User: The target is 5-carboxymethyl-2-hydroxymuconate isomerase from Alphaproteobacteria.

Target sequence: MPNVKLYIDDSRYAEARPRISALLPGLRDMLCARLEVDRAACQLAVLPVLALPDQPGINAELHVLPRASRSRDRLEAVAAELRTLLAQDSGLTVAVRIVTLDAATYVALK

Starting antibody Fv: VH: QVQLVQSGAEVKKPGASVKVSCKAFGYNFTLYFIHWVRQAPGQGLEWVGWIKPSSGSTNYAQKFQGRVTMTRDTSISTAYMELSRLRSDDTAVYYCARDLKESDALAIWGQGTMVTVSS VL: DIQMTQSPSSVSASVGDRVTIACRASESINSVLNWYQQRPGKAPQLLIYAASKLASGVPSRFSGSGSGTDFTLTINSLQPEDFATYYCQQYMSLPLTFGGGTKLEIK

The two are predicted to dock like this:
Amino acid sequence: MPNVKLYIDDSRYAEARPRISALLPGLRDMLCARLEVDRAACQLAVLPVLALPDQPGINAELHVLPRASRSRDRLEAVAAELRTLLAQDSGLTVAVRIVTLDAATYVALK
Amino acid sequence: QVQLVQSGAEVKKPGASVKVSCKAFGYNFTLYFIHWVRQAPGQGLEWVGWIKPSSGSTNYAQKFQGRVTMTRDTSISTAYMELSRLRSDDTAVYYCARDLKESDALAIWGQGTMVTVSS
Amino acid sequence: DIQMTQSPSSVSASVGDRVTIACRASESINSVLNWYQQRPGKAPQLLIYAASKLASGVPSRFSGSGSGTDFTLTINSLQPEDFATYYCQQYMSLPLTFGGGTKLEIK
């Protein structure tokens, strides 16, 4: 974990897809390094969505499990780095949201 | 069978150093943190620190900062903890433990290594 | 540092009893709490993680509850092999810290 979804405005998707696709391996490596997980634990997906034209072109959503090394400051730095990489690559405005899951209620089957 | 096997007991004089090894079996060594926890005779558990085997990144409890060094050799799936400038209150059983994936729950423990520091 | 306080420090009980052990954190740790069992002369074993989830192979007579600052380990129908010391441990922040332990003695 992290579980990462990149919601991209569908009207901009075709134009942005080659560059975002090329960026995905580097995003995974950055997230693995910052969140201290192996590549298999970092799930990334890009999802084209219907969006309003006055909203960010990319809305990045991260779900993470709590760990002592994943302080608020660490997660804020990850969000900032992710936002910068996506914005520089795509030329779109980017919002990033990180949610720490409740370890007691979270269920995943792999 | 997933297990951690530690090096044997050590007797040391004050001021010396000790290096304890922890060899991992039955899983991919680089996927989980290795924690070190000690227990003085008749006392509770005390976290010393952890190492991320894939990168060698470490975090030490402040009490041990400057005296402890944690390393690993991924080619032989082995973690090490070295504690220097030993004193009598370092006498304890030292455990290595593997966490659960992506949590700090210590699921697999080594058998422990007794380190005795005496003059 | 987050301090973990366990009570009682020891408890005597009979086989078949229900035993409850408390753990309190000095600040909220949500549900990021583990419980360990340590039998005399043995390494600790993980019982409960994330406050309430049973570790692999742990009998269902063990259960954990609580969130925030107050947590409880419960053993229903105490068995002779449950004679041990029990530790809580938080993983909300570094350094990881353990409670002082609760020794369970069987009458």

Reply: All structures and effects on binding here are a model's predictions, presumably reasonable but not measured.

User: I number each chain sequentially, with H: and L: marking antibody residues and no prefix for the target's. What do H:Phe33His and H:Lys52Asn do together?

Reply: H:Phe33 rests against Glu36 and Arg67, and H:Lys52 against Glu36. The modelled interface improves, making this the baseline. H:His33 hydrogen-bonds to Glu36, H:Asn52 only grazes it, and H:Glu102 trades Val37 for Leu65. Histidine may suit the carboxylate better than phenylalanine does, but neither replacement is isolated.

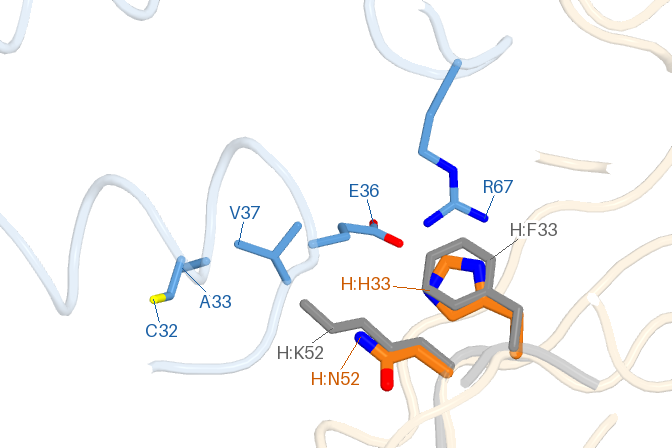
H:Phe33His and H:Lys52Asn near Glu36 and Arg67, with old side chains gray, new ones orange and target residues blue. These views use one predicted model apiece and draw its polar contacts as dashes; the text counts only contacts that most of the models share.

User: What about L:Lys53Arg?

Reply: The lysine hydrogen-bonds to the backbones of Ala103 and Tyr106 and touches Ala104. Predicted binding is essentially unchanged, so lysine stays. Arginine makes the same contacts, suggesting that either long donor serves.

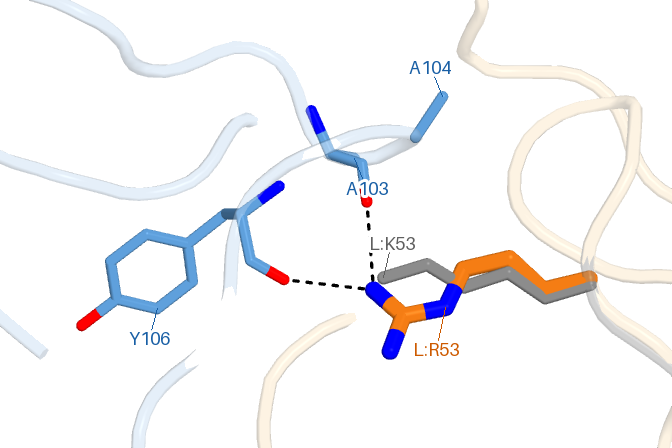
L:Lys53Arg beside Ala103, Ala104 and Tyr106.

User: And H:Asp104Ser with L:Lys53Pro?

Reply: H:Asp104 forms a salt bridge with Arg67 and a hydrogen bond to the Ala68 backbone, while L:Lys53 holds Ala103 and Tyr106. Predicted binding is greatly reduced, and no reliable pose emerges. Serine lacks the charge and proline cannot donate hydrogen bonds, so either could be responsible.

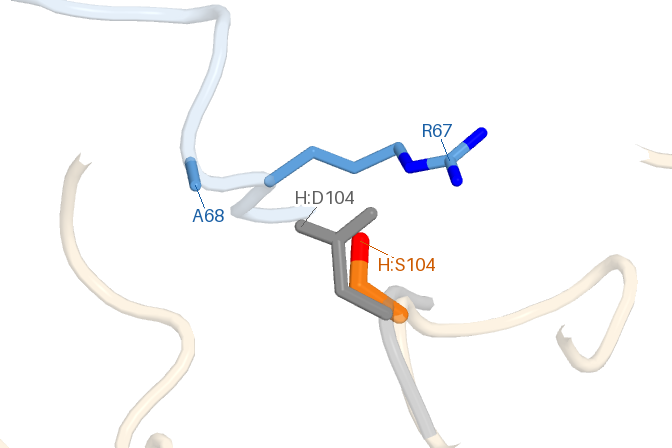
H:Asp104Ser overlaid on the baseline pose, with Arg67 and Ala68.

User: How does H:Asp104Phe with L:Ala50Phe fare?

Reply: The aspartate grips Arg67 and Ala68, and L:Ala50 sits against Ala103. This variant is expected to be a much weaker binder. Its placement is uncertain, but lost charge pairing and crowding by the rings are both plausible causes.

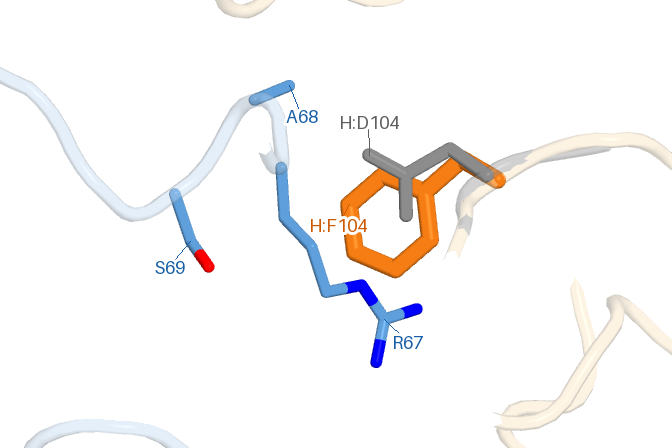
H:Asp104Phe overlaid on the baseline pose, with Arg67, Ala68 and Ser69.

User: What does H:His33Lys do?

Reply: The histidine hydrogen-bonds to Glu36. Lysine is predicted to destabilize the complex severely, leaving no dependable structure. Although its charge complements Glu36, it may fit poorly or be repelled by nearby Arg67.

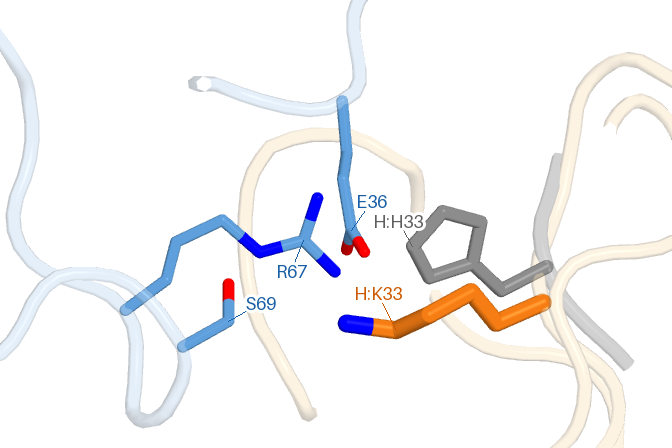
H:His33Lys with Glu36, Arg67 and Ser69.

User: What happens with L:Tyr91Phe and L:Leu94Tyr?

Reply: L:Tyr91 shares a backbone-to-backbone hydrogen bond with Ala68, which L:Leu94 also touches. The pair is far inferior by the score and cannot be placed confidently. Phenylalanine could in principle keep that bond, so the missing hydroxyl or the added bulk at L:94 may be the cause.

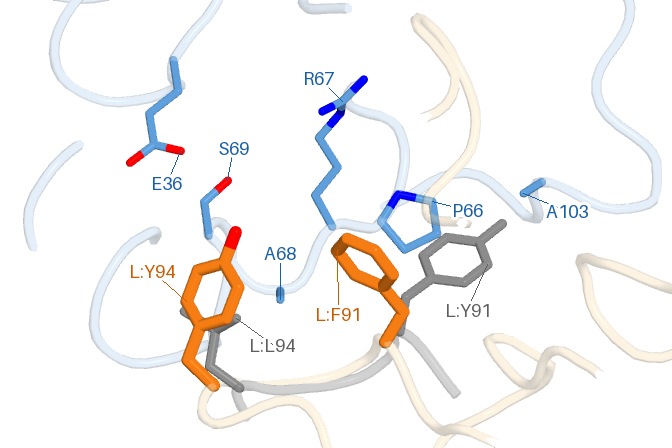
L:Tyr91Phe and L:Leu94Tyr around Pro66, Arg67, Ala68 and Ser69.

User: And H:Asp99Glu?

Reply: The aspartate forms a salt bridge with Arg67. Predicted binding stays about level, and the baseline stands. Glutamate keeps the bridge, so its extra length seems tolerated. Elsewhere, H:Asn52 gains a hydrogen bond to Glu36 and H:Lys101 loses its bridge to Asp38.

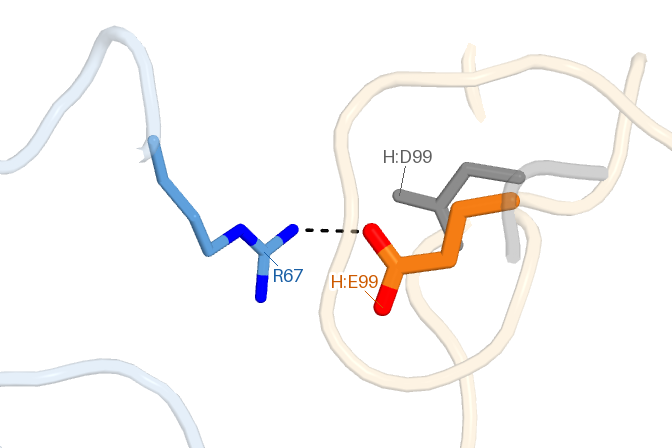
H:Asp99Glu beside Arg67.

User: How about H:Leu31Tyr with H:Ser103Asp?

Reply: H:Leu31 lies against Asp38, and H:Ser103 just brushes Arg67. The modelled interface deteriorates sharply. With no trustworthy pose, contacts cannot show whether the larger ring or the added acid is responsible.

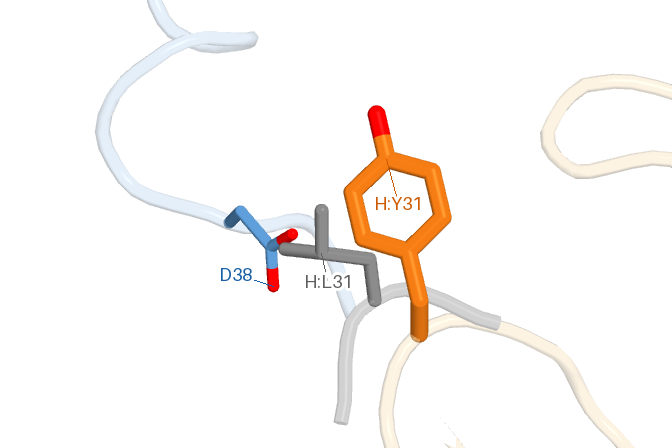
H:Leu31Tyr beside Asp38.

User: What does H:Asp104Asn do alone?

Reply: The aspartate engages Arg67 and the Ala68 backbone. The variant is expected to be a far weaker binder, with no settled pose. Asparagine is similar in size but neutral, which points to a need for the charge and fits the serine and phenylalanine results.

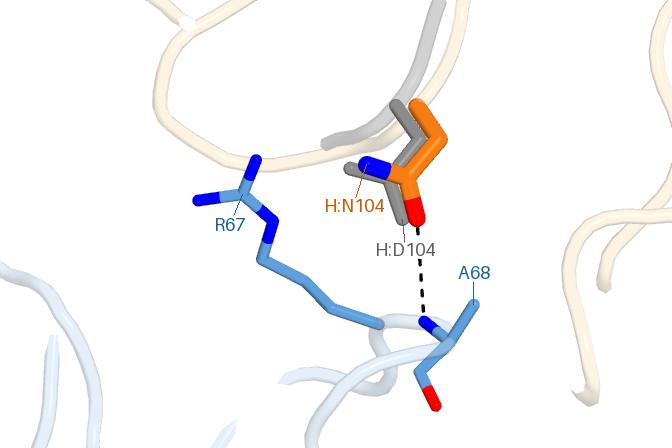
H:Asp104Asn with Arg67 and Ala68.

User: And H:Ser103Val with L:Ser31Arg?

Reply: Both serines make only glancing contact, H:Ser103 with Arg67 and L:Ser31 with Asp102 and Ala104. Predicted binding is heavily reduced, and the pose is unresolved. One or both larger side chains may be hard to accommodate.

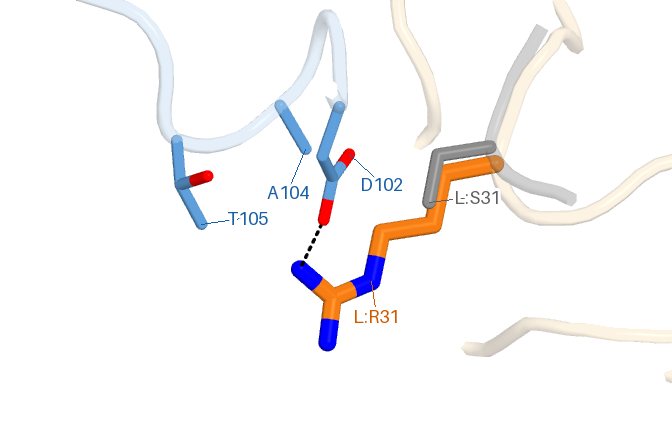
L:Ser31Arg near Asp102, Ala104 and Thr105.

User: What about L:Val32Tyr?

Reply: The valine nestles against Pro66. Tyrosine is predicted to destabilize the complex greatly. No new contacts can be assigned reliably, but the ring probably overfills a space suited to a small hydrophobic group.

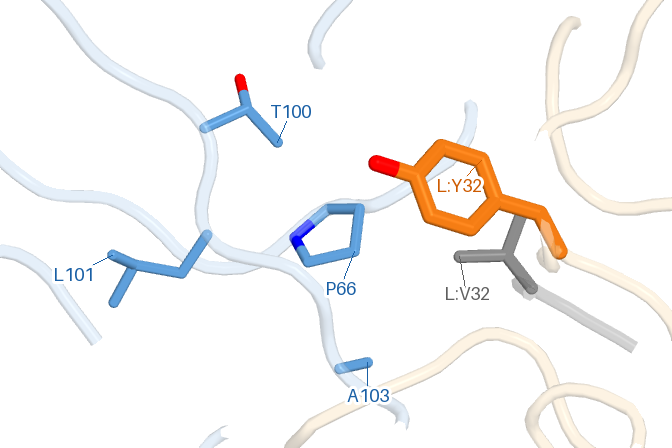
L:Val32Tyr with Pro66, Thr100, Leu101 and Ala103.

User: How does H:Asp104Gly with L:Val32Asp fare?

Reply: H:Asp104 holds Arg67 and Ala68, and L:Val32 touches Pro66. By the score this variant is far inferior, and its placement is doubtful. It removes a salt bridge and puts a charge at a nonpolar contact, and both may contribute.

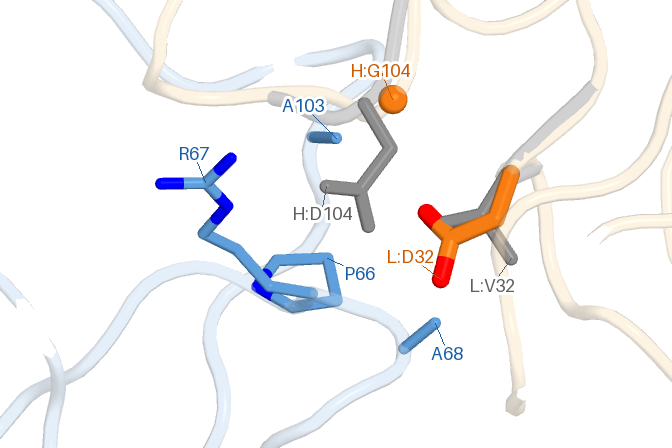
H:Asp104Gly and L:Val32Asp overlaid on the baseline pose, with Pro66, Arg67 and Ala68.

User: And H:Ser103Glu?

Reply: The serine skims Arg67. Predicted binding is about the same, so serine stays. Glutamate also only skims Arg67, apparently gaining nothing from its charge.

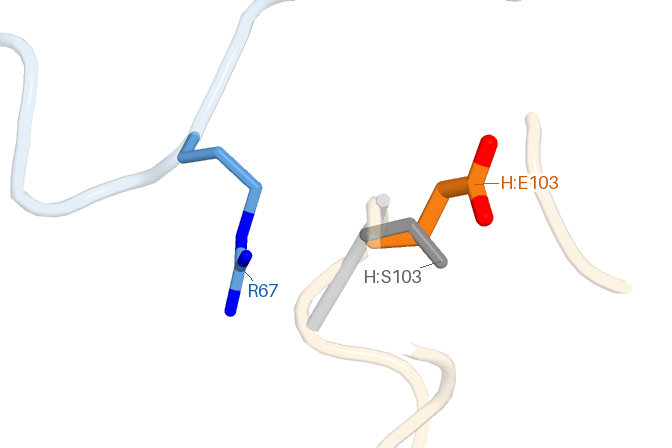
H:Ser103Glu beside Arg67.

User: What does L:Met92Lys do?

Reply: The methionine scarcely reaches Arg67 and Ala68. The variant is expected to be a stronger binder and becomes the baseline. Lysine's contacts are equally faint, so they do not explain the gain.

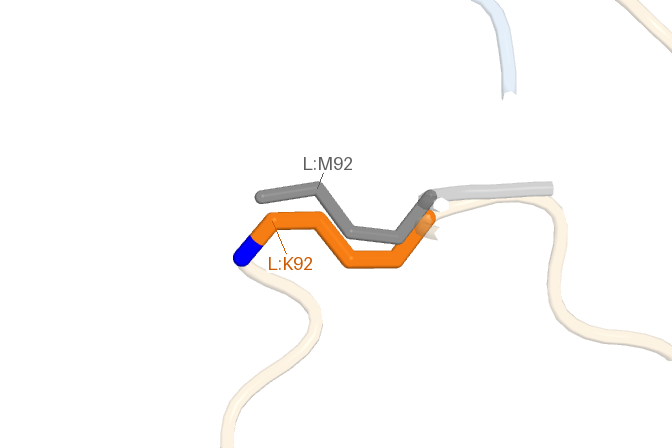
L:Met92Lys, with no target residue close enough to draw.

User: What happens with H:Lys101Glu?

Reply: The lysine forms a salt bridge with Asp38. The reversal is predicted to stabilize the complex and is carried forward. Glutamate bridges to Lys110 instead, and the H:His33 hydrogen bond moves from the side chain of Glu36 to its backbone. An acid may better suit a loop that faces Arg67 and Lys110.

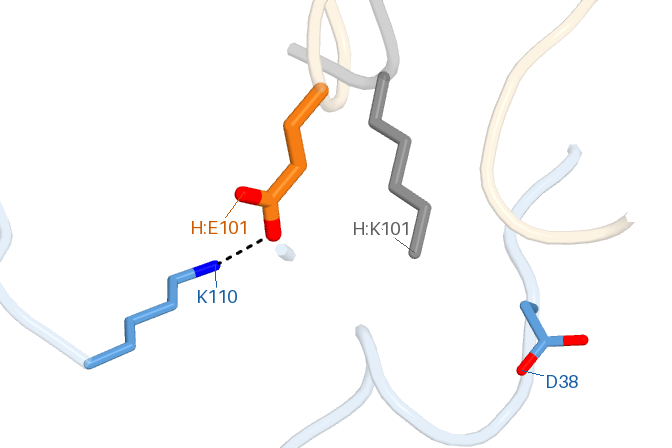
H:Lys101Glu with Asp38 and Lys110.

User: How about L:Tyr91Met with L:Ser93Val?

Reply: L:Tyr91 bonds to Ala68 backbone to backbone, and L:Ser93 lightly touches the same residue. The modelled interface deteriorates badly, leaving no credible pose. Losing the tyrosine or adding a branched side chain might reshape the loop that meets Ala68.

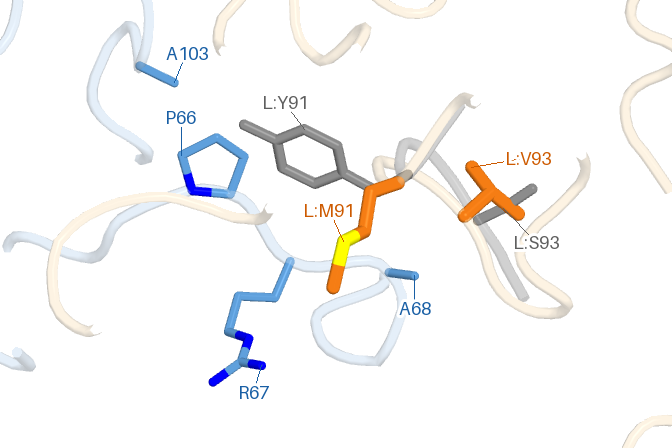
L:Tyr91Met and L:Ser93Val overlaid on the baseline pose, with Pro66, Arg67 and Ala68.

User: And H:Ser103Val alone?

Reply: In the current baseline, the serine's backbone hydrogen-bonds to Arg67. Predicted binding is reduced, so serine remains. Valine hardly contacts Arg67, and a hydrogen bond from H:Asn52 to Glu36 disappears. Since glutamate is tolerated here, branching near the backbone is a likelier problem than size.

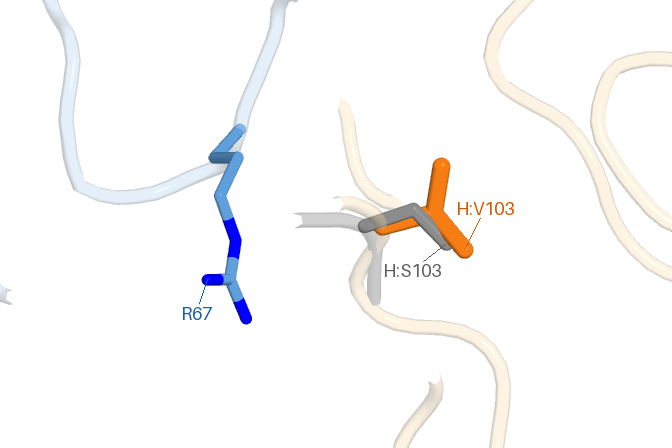
H:Ser103Val beside Arg67.

User: What do H:Leu31Lys and H:Trp50Tyr do together?

Reply: H:Leu31 leans on Asp38, and H:Trp50 on Glu36. The pair is superior by the score and joins the baseline. H:Tyr50 keeps the Glu36 contact and adds a hydrogen bond to it, H:Asn52 loses its own, and H:Lys31 has no lasting target contact. The new hydroxyl is a plausible cause, though the two effects are not separated.

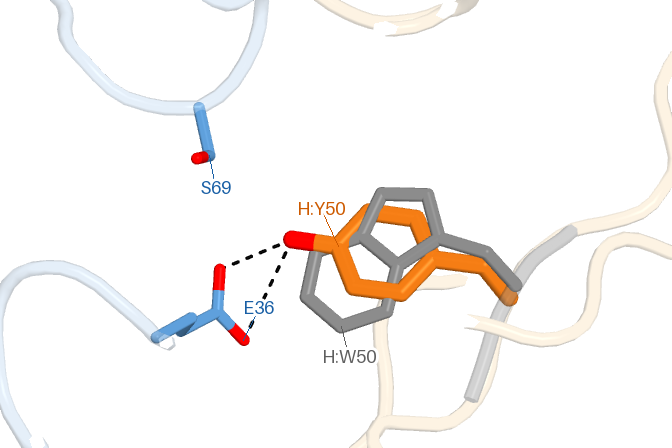
H:Trp50Tyr with Glu36 and Ser69.

User: Which design is best overall?

Reply: It carries H:Leu31Lys, H:Phe33His, H:Trp50Tyr, H:Lys52Asn, H:Lys101Glu and L:Met92Lys. Its interface is confidently modelled, and it is expected to be a much stronger binder than the starting antibody.

Its sequence: VH: QVQLVQSGAEVKKPGASVKVSCKAFGYNFTKYHIHWVRQAPGQGLEWVGYINPSSGSTNYAQKFQGRVTMTRDTSISTAYMELSRLRSDDTAVYYCARDLEESDALAIWGQGTMVTVSS VL: DIQMTQSPSSVSASVGDRVTIACRASESINSVLNWYQQRPGKAPQLLIYAASKLASGVPSRFSGSGSGTDFTLTINSLQPEDFATYYCQQYKSLPLTFGGGTKLEIK

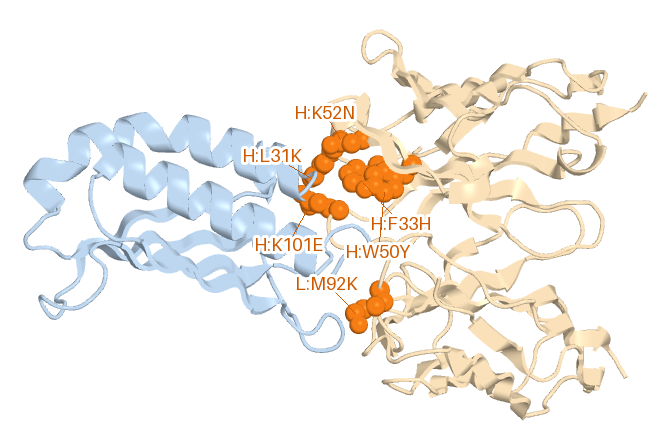
The whole final complex, with the target pale blue, the binder pale orange and side chains that differ from the start as orange spheres.

User: What does this target want from a binder?

Reply: The predictions favor acids around Arg67, above all aspartate at H:104, with either aspartate or glutamate at H:99. They also favor glutamate at H:101. In the final model, its backbone and that of H:Ser103 bond to Arg67, while H:Glu102 takes the Lys110 salt bridge and contacts Met1 and Leu65. Around Glu36 they favor polar hydrogen-bond donors, here H:His33, H:Tyr50 and H:Ser57.

On the light chain, the favored design places small nonpolar L:Val32 and L:Ala50 against Pro66 and Ala103, and L:Tyr91 and L:Leu94 against Ala68. Lysine or arginine at L:53 reaches the backbones of Ala103 and Tyr106, and lysine is preferred at L:92 for unclear reasons.

The predictions argue against neutralizing H:104, and against lysine at H:33, valine at H:103 or a large ring at L:32. The other unfavorable replacements appear only in pairs, so their individual costs remain unknown.